The binder covers a surface of helices and loops on a MarR family transcriptional regulator from Bacillota. This surface includes a loop tyrosine with polar neighbours, a helix bearing two arginines, a glutamate and a methionine, and a tryptophan just beyond. Every structure and outcome here is computed, with nothing measured.

Target sequence: MQYYGHKISKTARVFSKKLNNVLSPMGLYSSQWGILMCLHYRSTLTQVQISNYLDVEAPTITRTLTRLEEMGWVIRAEGEDKRERYVSLSPQAQAKFPEWLDAAIQLEKAALRDIPEEDLATFNRILQKMNDNLNNLQLAESESEQDSAIS

Starting minibinder, the first lead: MKERELFDALNNLMARLEAAGDDDEKVAEVFEEMEELEEEIEKDFPEWLKKKGDKMLAKMYRAIGERAARKQ

Predicted structure:
């Protein structure tokens, strides 16, 4: 088990591909799912808040939101500060969300099948520690990290 | 890739989307190819996407969204 960073990257790619397979028949792509989840649980957010929550570059969020708006899944919030645009789920997206969530949950269950709960708890602690270690290692580069920090 | 090739690729996707009708698997194929092509165009031809490709893509995304909203 010498190359854990590589193992994480490979597993993340497999997970993304499988998520696309279950979501694309419903008119969604895995990159869009993160935004929809975020808006579902946090209601109305700015593009900056979405970018920060998902740790995804601003141009990618902007492009993805444009396509979600064209598909009718997101709308602009009324009465926003003109310098910052607020985004929320459309009524149509809210109506469809349970179906999308069920598909994502079924994939999650399949990925975790036959893994004991105590192992998952340990895995979660390991991931948290690895994230902490990596964030501390990047202190000299903290100016570039400020744009992606979640607060 | 040249501008003519980008236009031809988008026209091909539009024609396939129209021909797919209610075939979920064919619509999903087109949708995935639209996402891949858009990423490629954004990387190498952002001005073309902004001025010409965006209108074509917007029509296709609206059609996919309307179709998905109708399905139960």
């Amino acid at each position: 088990m010498q190359y854990y960073g590589h193992k994480i990257s490979k597993t993340a790619r497999v997970f993304s591909k499988k998520l696309n397979n279950v979501l694309s028949p419903m008119g969604l792509y895995s990159s869009q799912w993160g935004i929809l989840m975020c808006l579902h649980y946090r209601s109305t957010l700015t593009q900056v808040q979405i970018s920060n929550y998902l740790d995804v570059e601003a141009p990618t969020i902007t492009r993805t939101l444009t396509r979600l708006e064209e598909m009718g899944w997101v709308i602009r919030a009324e009465g926003e500060d003109k310098r910052e645009r607020y985004v929320s789920l459309s009524p149509q997206a809210q109506a469809k969300f349970p179906e999308w969530l069920d598909a994502a949950i079924q994939l999650e269950k399949a990925a975790l099948r036959d893994i004991p709960e105590e192992d998952l708890a340990t895995f979660n602690r390991i991931l948290q520690k690895m994230n902490d270690n990596l964030n501390n290692l990047q202190l000299a580069e903290s100016e570039s990290e400020q744009d992606s920090a979640i607060s | 890739m040249k501008e003519r090739e980008l236009f031809d690729a988008l026209n091909n996707l539009m024609a396939r989307l129209e021909a797919a009708g209610d075939d979920d698997e064919k619509v999903a194929e087109v949708f995935e190819e639209m996402e891949e092509l858009e990423e490629e165009i954004e990387k190498d031809f952002p001005e073309w996407l902004k001025k010409k490709g965006d209108k074509m893509l917007a029509k296709m995304y609206r059609a996919i969204g309307e179709r998905a909203a109708r399905k139960q």

The binder's second helix lays A28, F31, E32 and E35 against the target between S24 and Q32, while E38 and E42 face the target's R63/R67 pair. Its third helix runs past target R67, E70, M71 and W73. All edits are in the binder.

The first design combines A58Y and Y61V, where the alanine rests on target E70 and the tyrosine on R67 and M71. The pair is predicted to be very damaging. No reliable bound arrangement emerges; crowding at 58 or loss of the ring at 61 could be responsible.

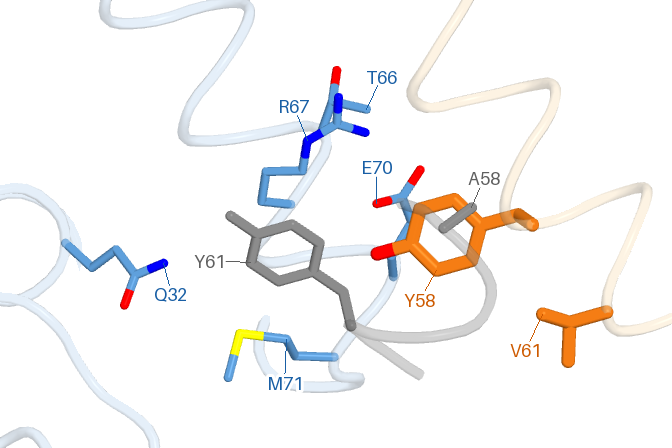
A58Y and Y61V are overlaid on the earlier pose near target R67, E70 and M71, with old side chains gray, new ones orange and target residues blue. Dashes in these pictures mark polar contacts in a single prediction; some don't hold up in repeat predictions, and the text doesn't count them.

D24S replaces a second-helix aspartate that has no steady target contact. The modelled interaction gets much stronger, and this becomes the current lead. The serine only grazes target S24 and P25, but other contacts shift: binder A28 meets target Y29, binder F31 meets target Q32, and binder E35 hydrogen-bonds to target S31. Removing the charge may let the helix settle differently.

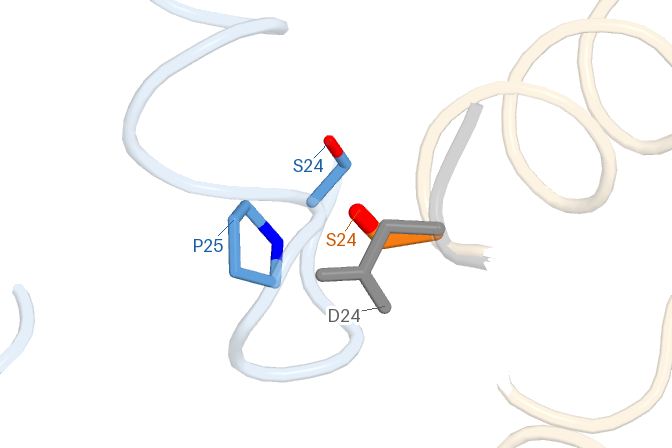
D24S is shown by target S24 and P25, with the old binder overlaid on the new pose.

A58G removes the methyl group lying against target E70. The modelled interface deteriorates sharply. Glycine hardly reaches target R67 or E70, and binder A28 and F31 lose their new partners, perhaps because the third helix is less well supported.

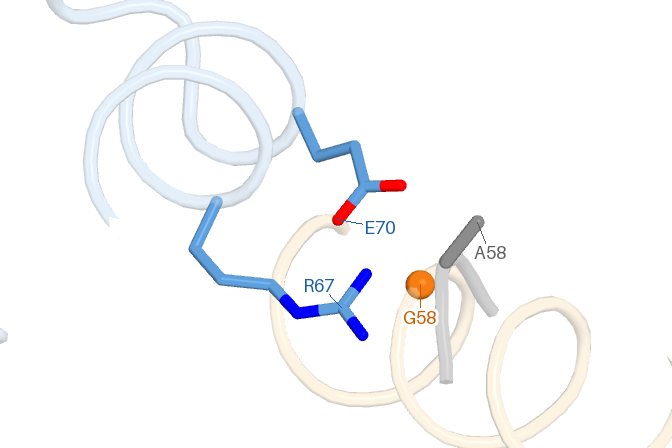
A58G is shown with target R67 and E70.

A69R lengthens a residue that only brushes target W73 and K96. It is computed to be strongly unfavorable. The arginine hydrogen-bonds to the target's M71 backbone and lies against W73 and Q92, but the second helix loses the three contacts that came with D24S. That shift may outweigh the local gain.

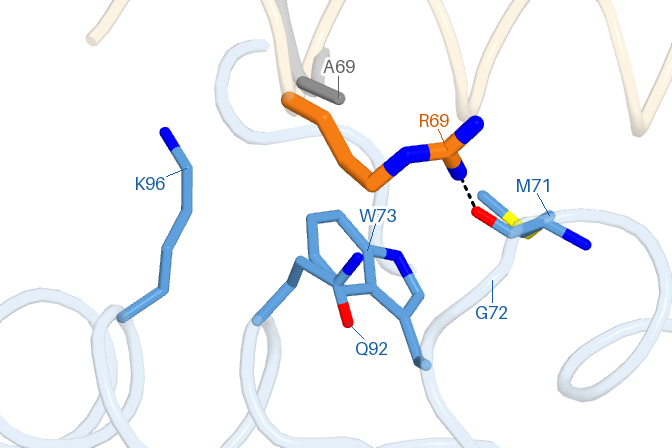
A69R is shown among target M71, W73, Q92 and K96.

G65F puts a ring where glycine lightly touches target M71. This is predicted to be severely damaging. The binder can no longer be placed with confidence, plausibly because there is too little room for phenylalanine.

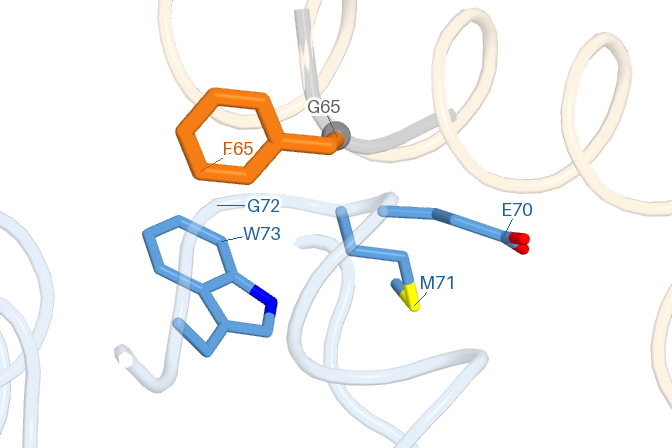
G65F is overlaid on the earlier pose near target E70, M71, G72 and W73.

The next design joins A58G and A69R, replacing the alanines by target E70 and W73. The modelled interaction gets much weaker. The arginine again reaches target M71, W73 and Q92 while glycine makes little contact, and neither edit appears to rescue the other.

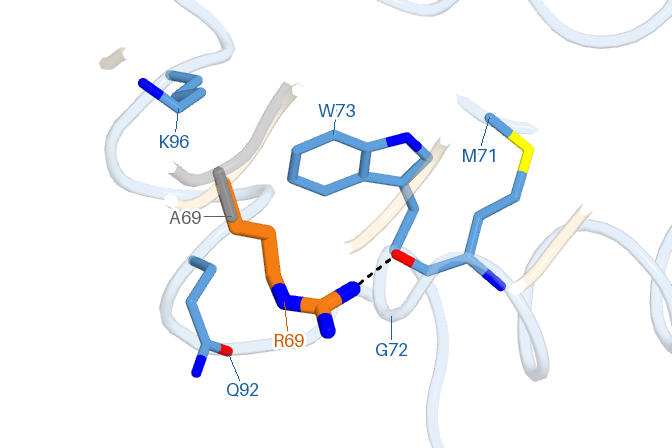
The A69R edit of this pair is shown with target M71, W73 and Q92.

D54Y and L57Y change two partners of target R67, one salt-bridged to it and one packed against it. Together they are computed to be highly unfavorable. No dependable complex is predicted, which could reflect the lost charge, the added bulk or both.

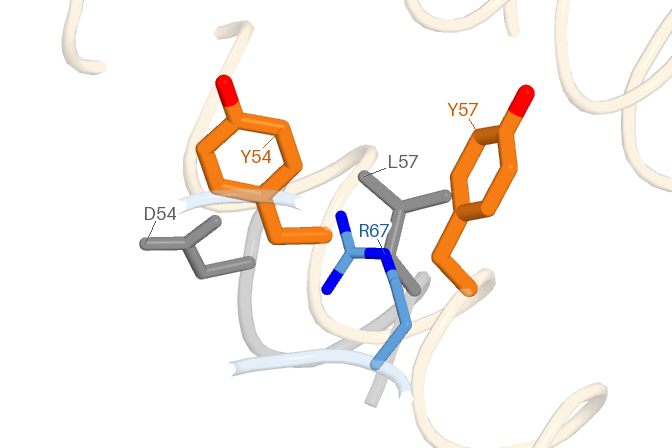
D54Y and L57Y are shown around target R67.

E38Q neutralizes a glutamate that touches target R63 and salt-bridges to R67, while R62E reverses a charge beside target E70. The modelled interface deteriorates markedly. Glutamine offers target R67 a hydrogen bond in place of the bridge, and the new glutamate still lies against E70. Both look electrostatically costly, though their effects are not separated.

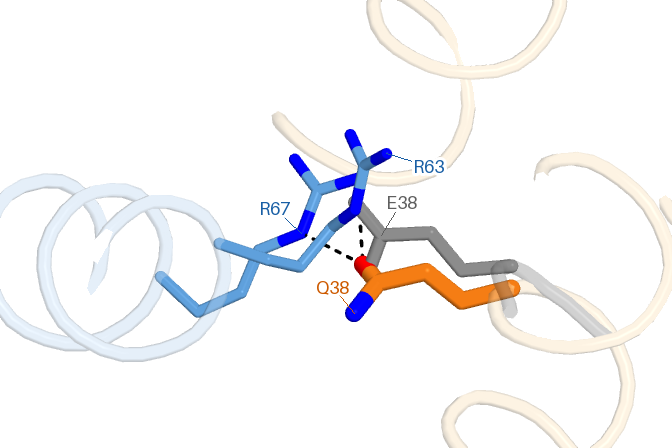
E38Q is shown with target R63 and R67.

E38D shortens that same partner of target R63 and R67 but keeps its charge. The modelled interaction gets far weaker. Aspartate bridges both arginines, yet binder F31 shifts toward target G27 and L28, and binder E35 loses target S31. The shorter reach may pull the helix out of position.

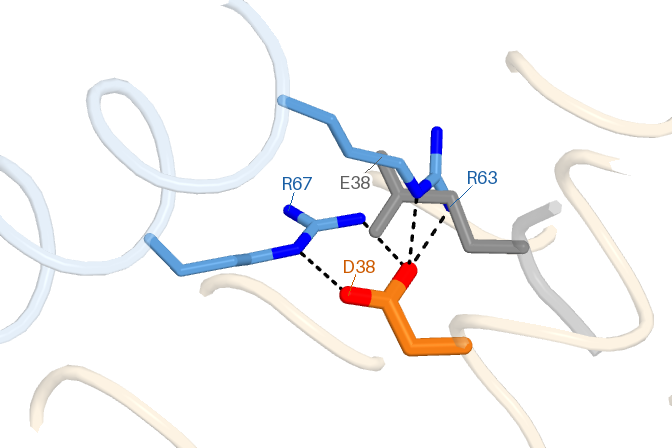
E38D is shown beside target R63 and R67.

E42D shortens the glutamate salt-bridged to target R63. It is predicted to be very damaging. The bridge survives, but binder E39 and L57 lose their packing on target R63 and R67 respectively, suggesting that spacing matters as well as charge.

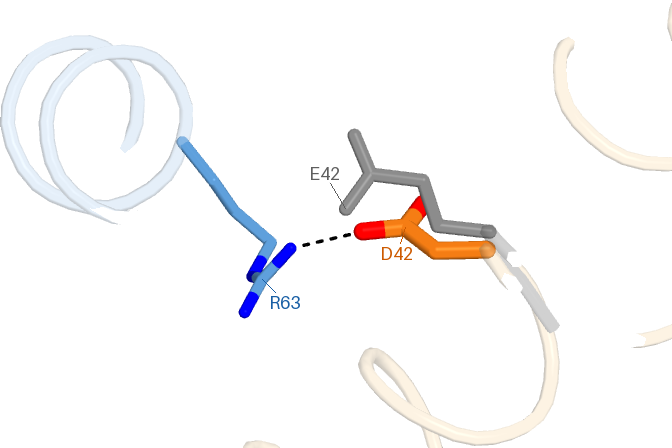
E42D is shown with target R63.

R62D swaps the arginine lying against target E70 for a short acid. This is computed to be strongly unfavorable. The binder's placement becomes uncertain; repulsion from target E70 would fit both this design and the one containing R62E.

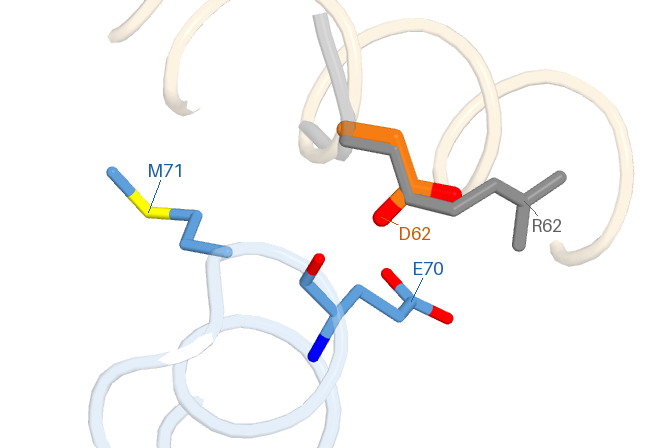
R62D is overlaid on the earlier pose near target E70 and M71.

F31L removes a ring that touches target Y29, Q32 and M71. The modelled interface deteriorates greatly. Leucine sits on target G27 and L28 instead, probably lacking the breadth to span the ring's partners.

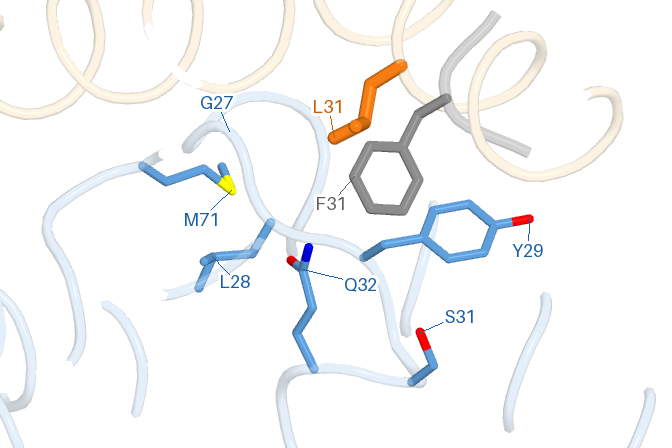
F31L is shown among target G27, L28, Y29, Q32 and M71.

A28L and A69R enlarge two alanines, one on target Y29 and one near W73 and K96. The pair is predicted to be advantageous, and both join D24S in the current lead. Leucine spans target N20, S24 and Y29, and binder E32 gains a hydrogen bond to N20. The arginine makes the contacts seen before, plus a hydrogen bond to target Q92. Since A69R alone fared badly, leucine likely makes the difference, perhaps by anchoring the second helix.

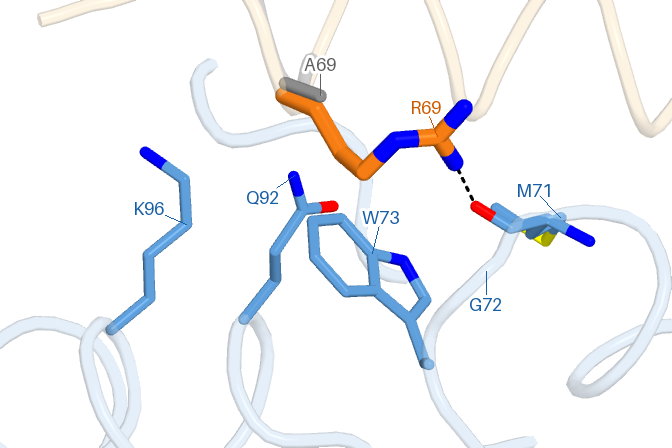
The A69R edit is shown against target M71, W73 and Q92.

E38D returns on this background, again shortening the glutamate at target R63 and R67. The modelled interaction gets much weaker. Aspartate bridges both, but binder E32 loses its bond to target N20, again suggesting a cost further along the helix.

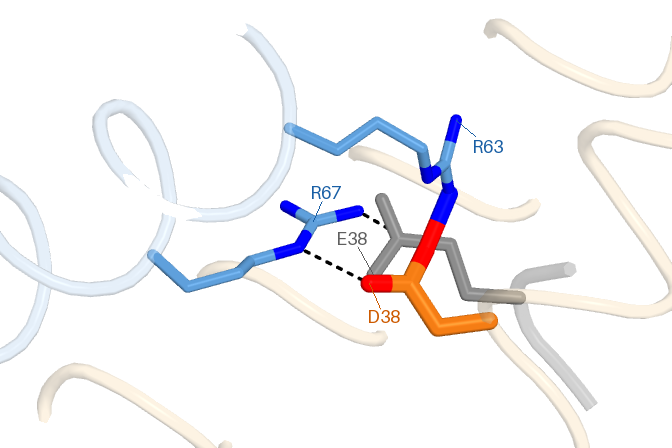
E38D is shown near target R63 and R67.

Another design couples E38D, at those same arginines, with Y61E, replacing the ring on target R67 and M71. It is computed to be highly unfavorable. No trustworthy pose results. Losing aromatic packing may contribute, but E38D is already costly alone.

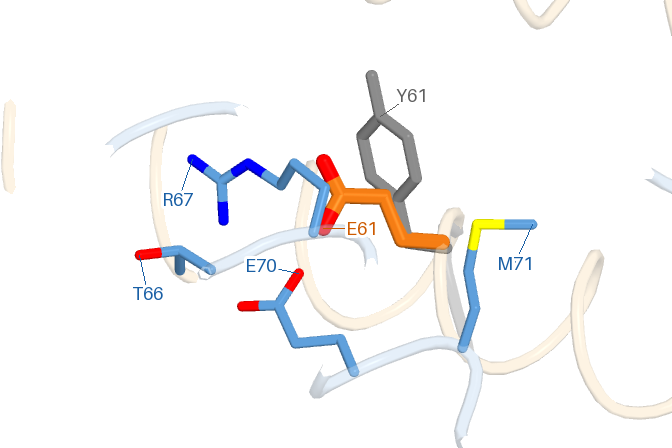
Y61E is overlaid on the earlier pose near target R67, E70 and M71.

D54N neutralizes a salt-bridge partner of target R67, and A58G removes the methyl on target E70. The pair is predicted to be tolerated, with little change, and the current lead stays. Asparagine hydrogen-bonds to target R67, and binder E38 adds packing there. The contacts do not settle whether D54N or the newer background makes glycine acceptable.

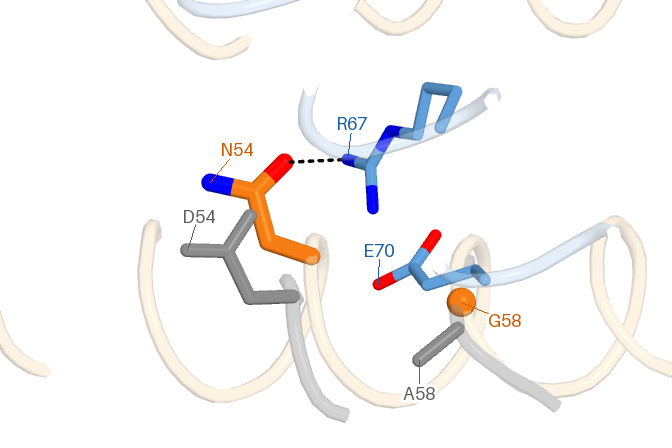
D54N and A58G are shown with target R67 and E70.

L28A trims the leucine spanning target N20, S24 and Y29, while A58T enlarges the alanine on target E70. The modelled interface deteriorates sharply. Threonine hydrogen-bonds to E70, but the second helix loses its bonds to target N20 and S31. This fits an anchoring role for leucine, although threonine may share the blame.

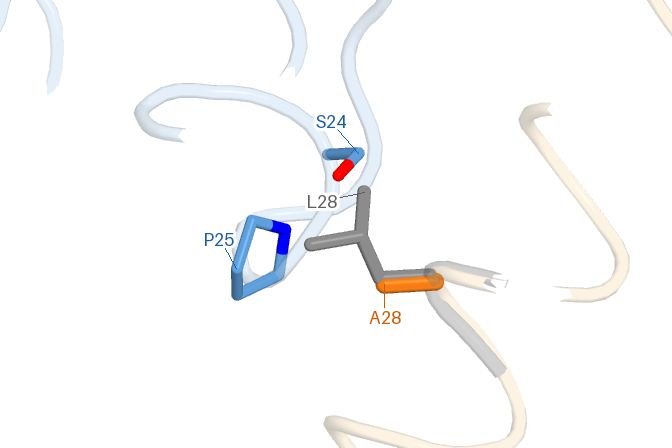
L28A is shown by target S24 and P25, with the old binder overlaid on the new pose.

R69M replaces the arginine that lies on target W73 and hydrogen-bonds to M71 and Q92. The modelled interaction is essentially unchanged, and the current lead is kept. Methionine rests on target G72, W73 and Q92, so packing seems able to stand in for those bonds.

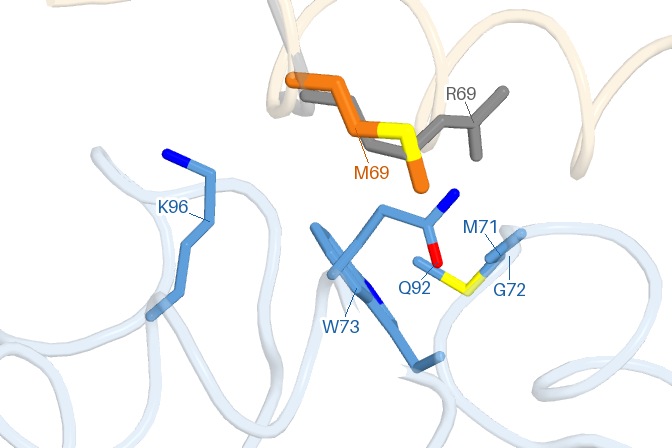
R69M is shown among target M71, G72, W73 and Q92.

The best design overall carries D24S, A28L and A69R. Its interface is confidently modelled and computed to be far more favorable than the starting one.

Final sequence: MKERELFDALNNLMARLEAAGDDSEKVLEVFEEMEELEEEIEKDFPEWLKKKGDKMLAKMYRAIGERARRKQ

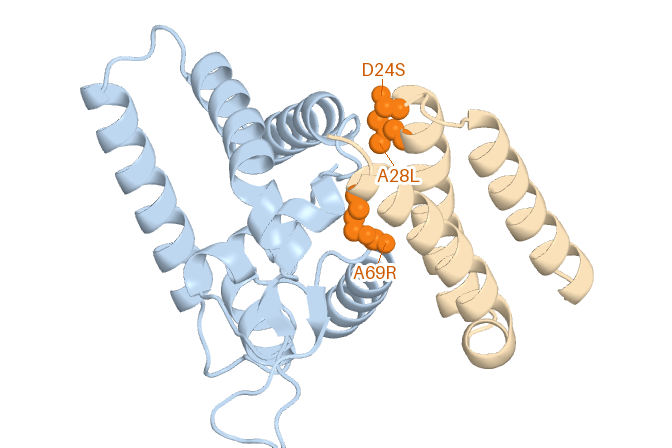
The final complex is shown with the target pale blue, the binder pale orange, and the D24S, A28L and A69R side chains as orange spheres.

Around target N20 to Q32, the predictions favor a binder with serine rather than aspartate at 24, leucine at 28 and phenylalanine at 31, with E32 and E35 supplying hydrogen bonds. Facing target R63 and R67, they favor full-length glutamates at binder 38 and 42. Binder D54, L57 and Y61 also hold target R67, though they were changed only in pairs, and asparagine at 54 was tolerated in one.

Near target E70 and M71, the safest modelled choices are alanine at binder 58, arginine at 62 and glycine at 65. By target W73, arginine or methionine serves at binder 69 when leucine occupies 28. The predictions argue against shortened acids at 38 and 42, negative charge at 62, a bulky ring at 65, and local contacts gained at the expense of the second helix's fit around target Y29.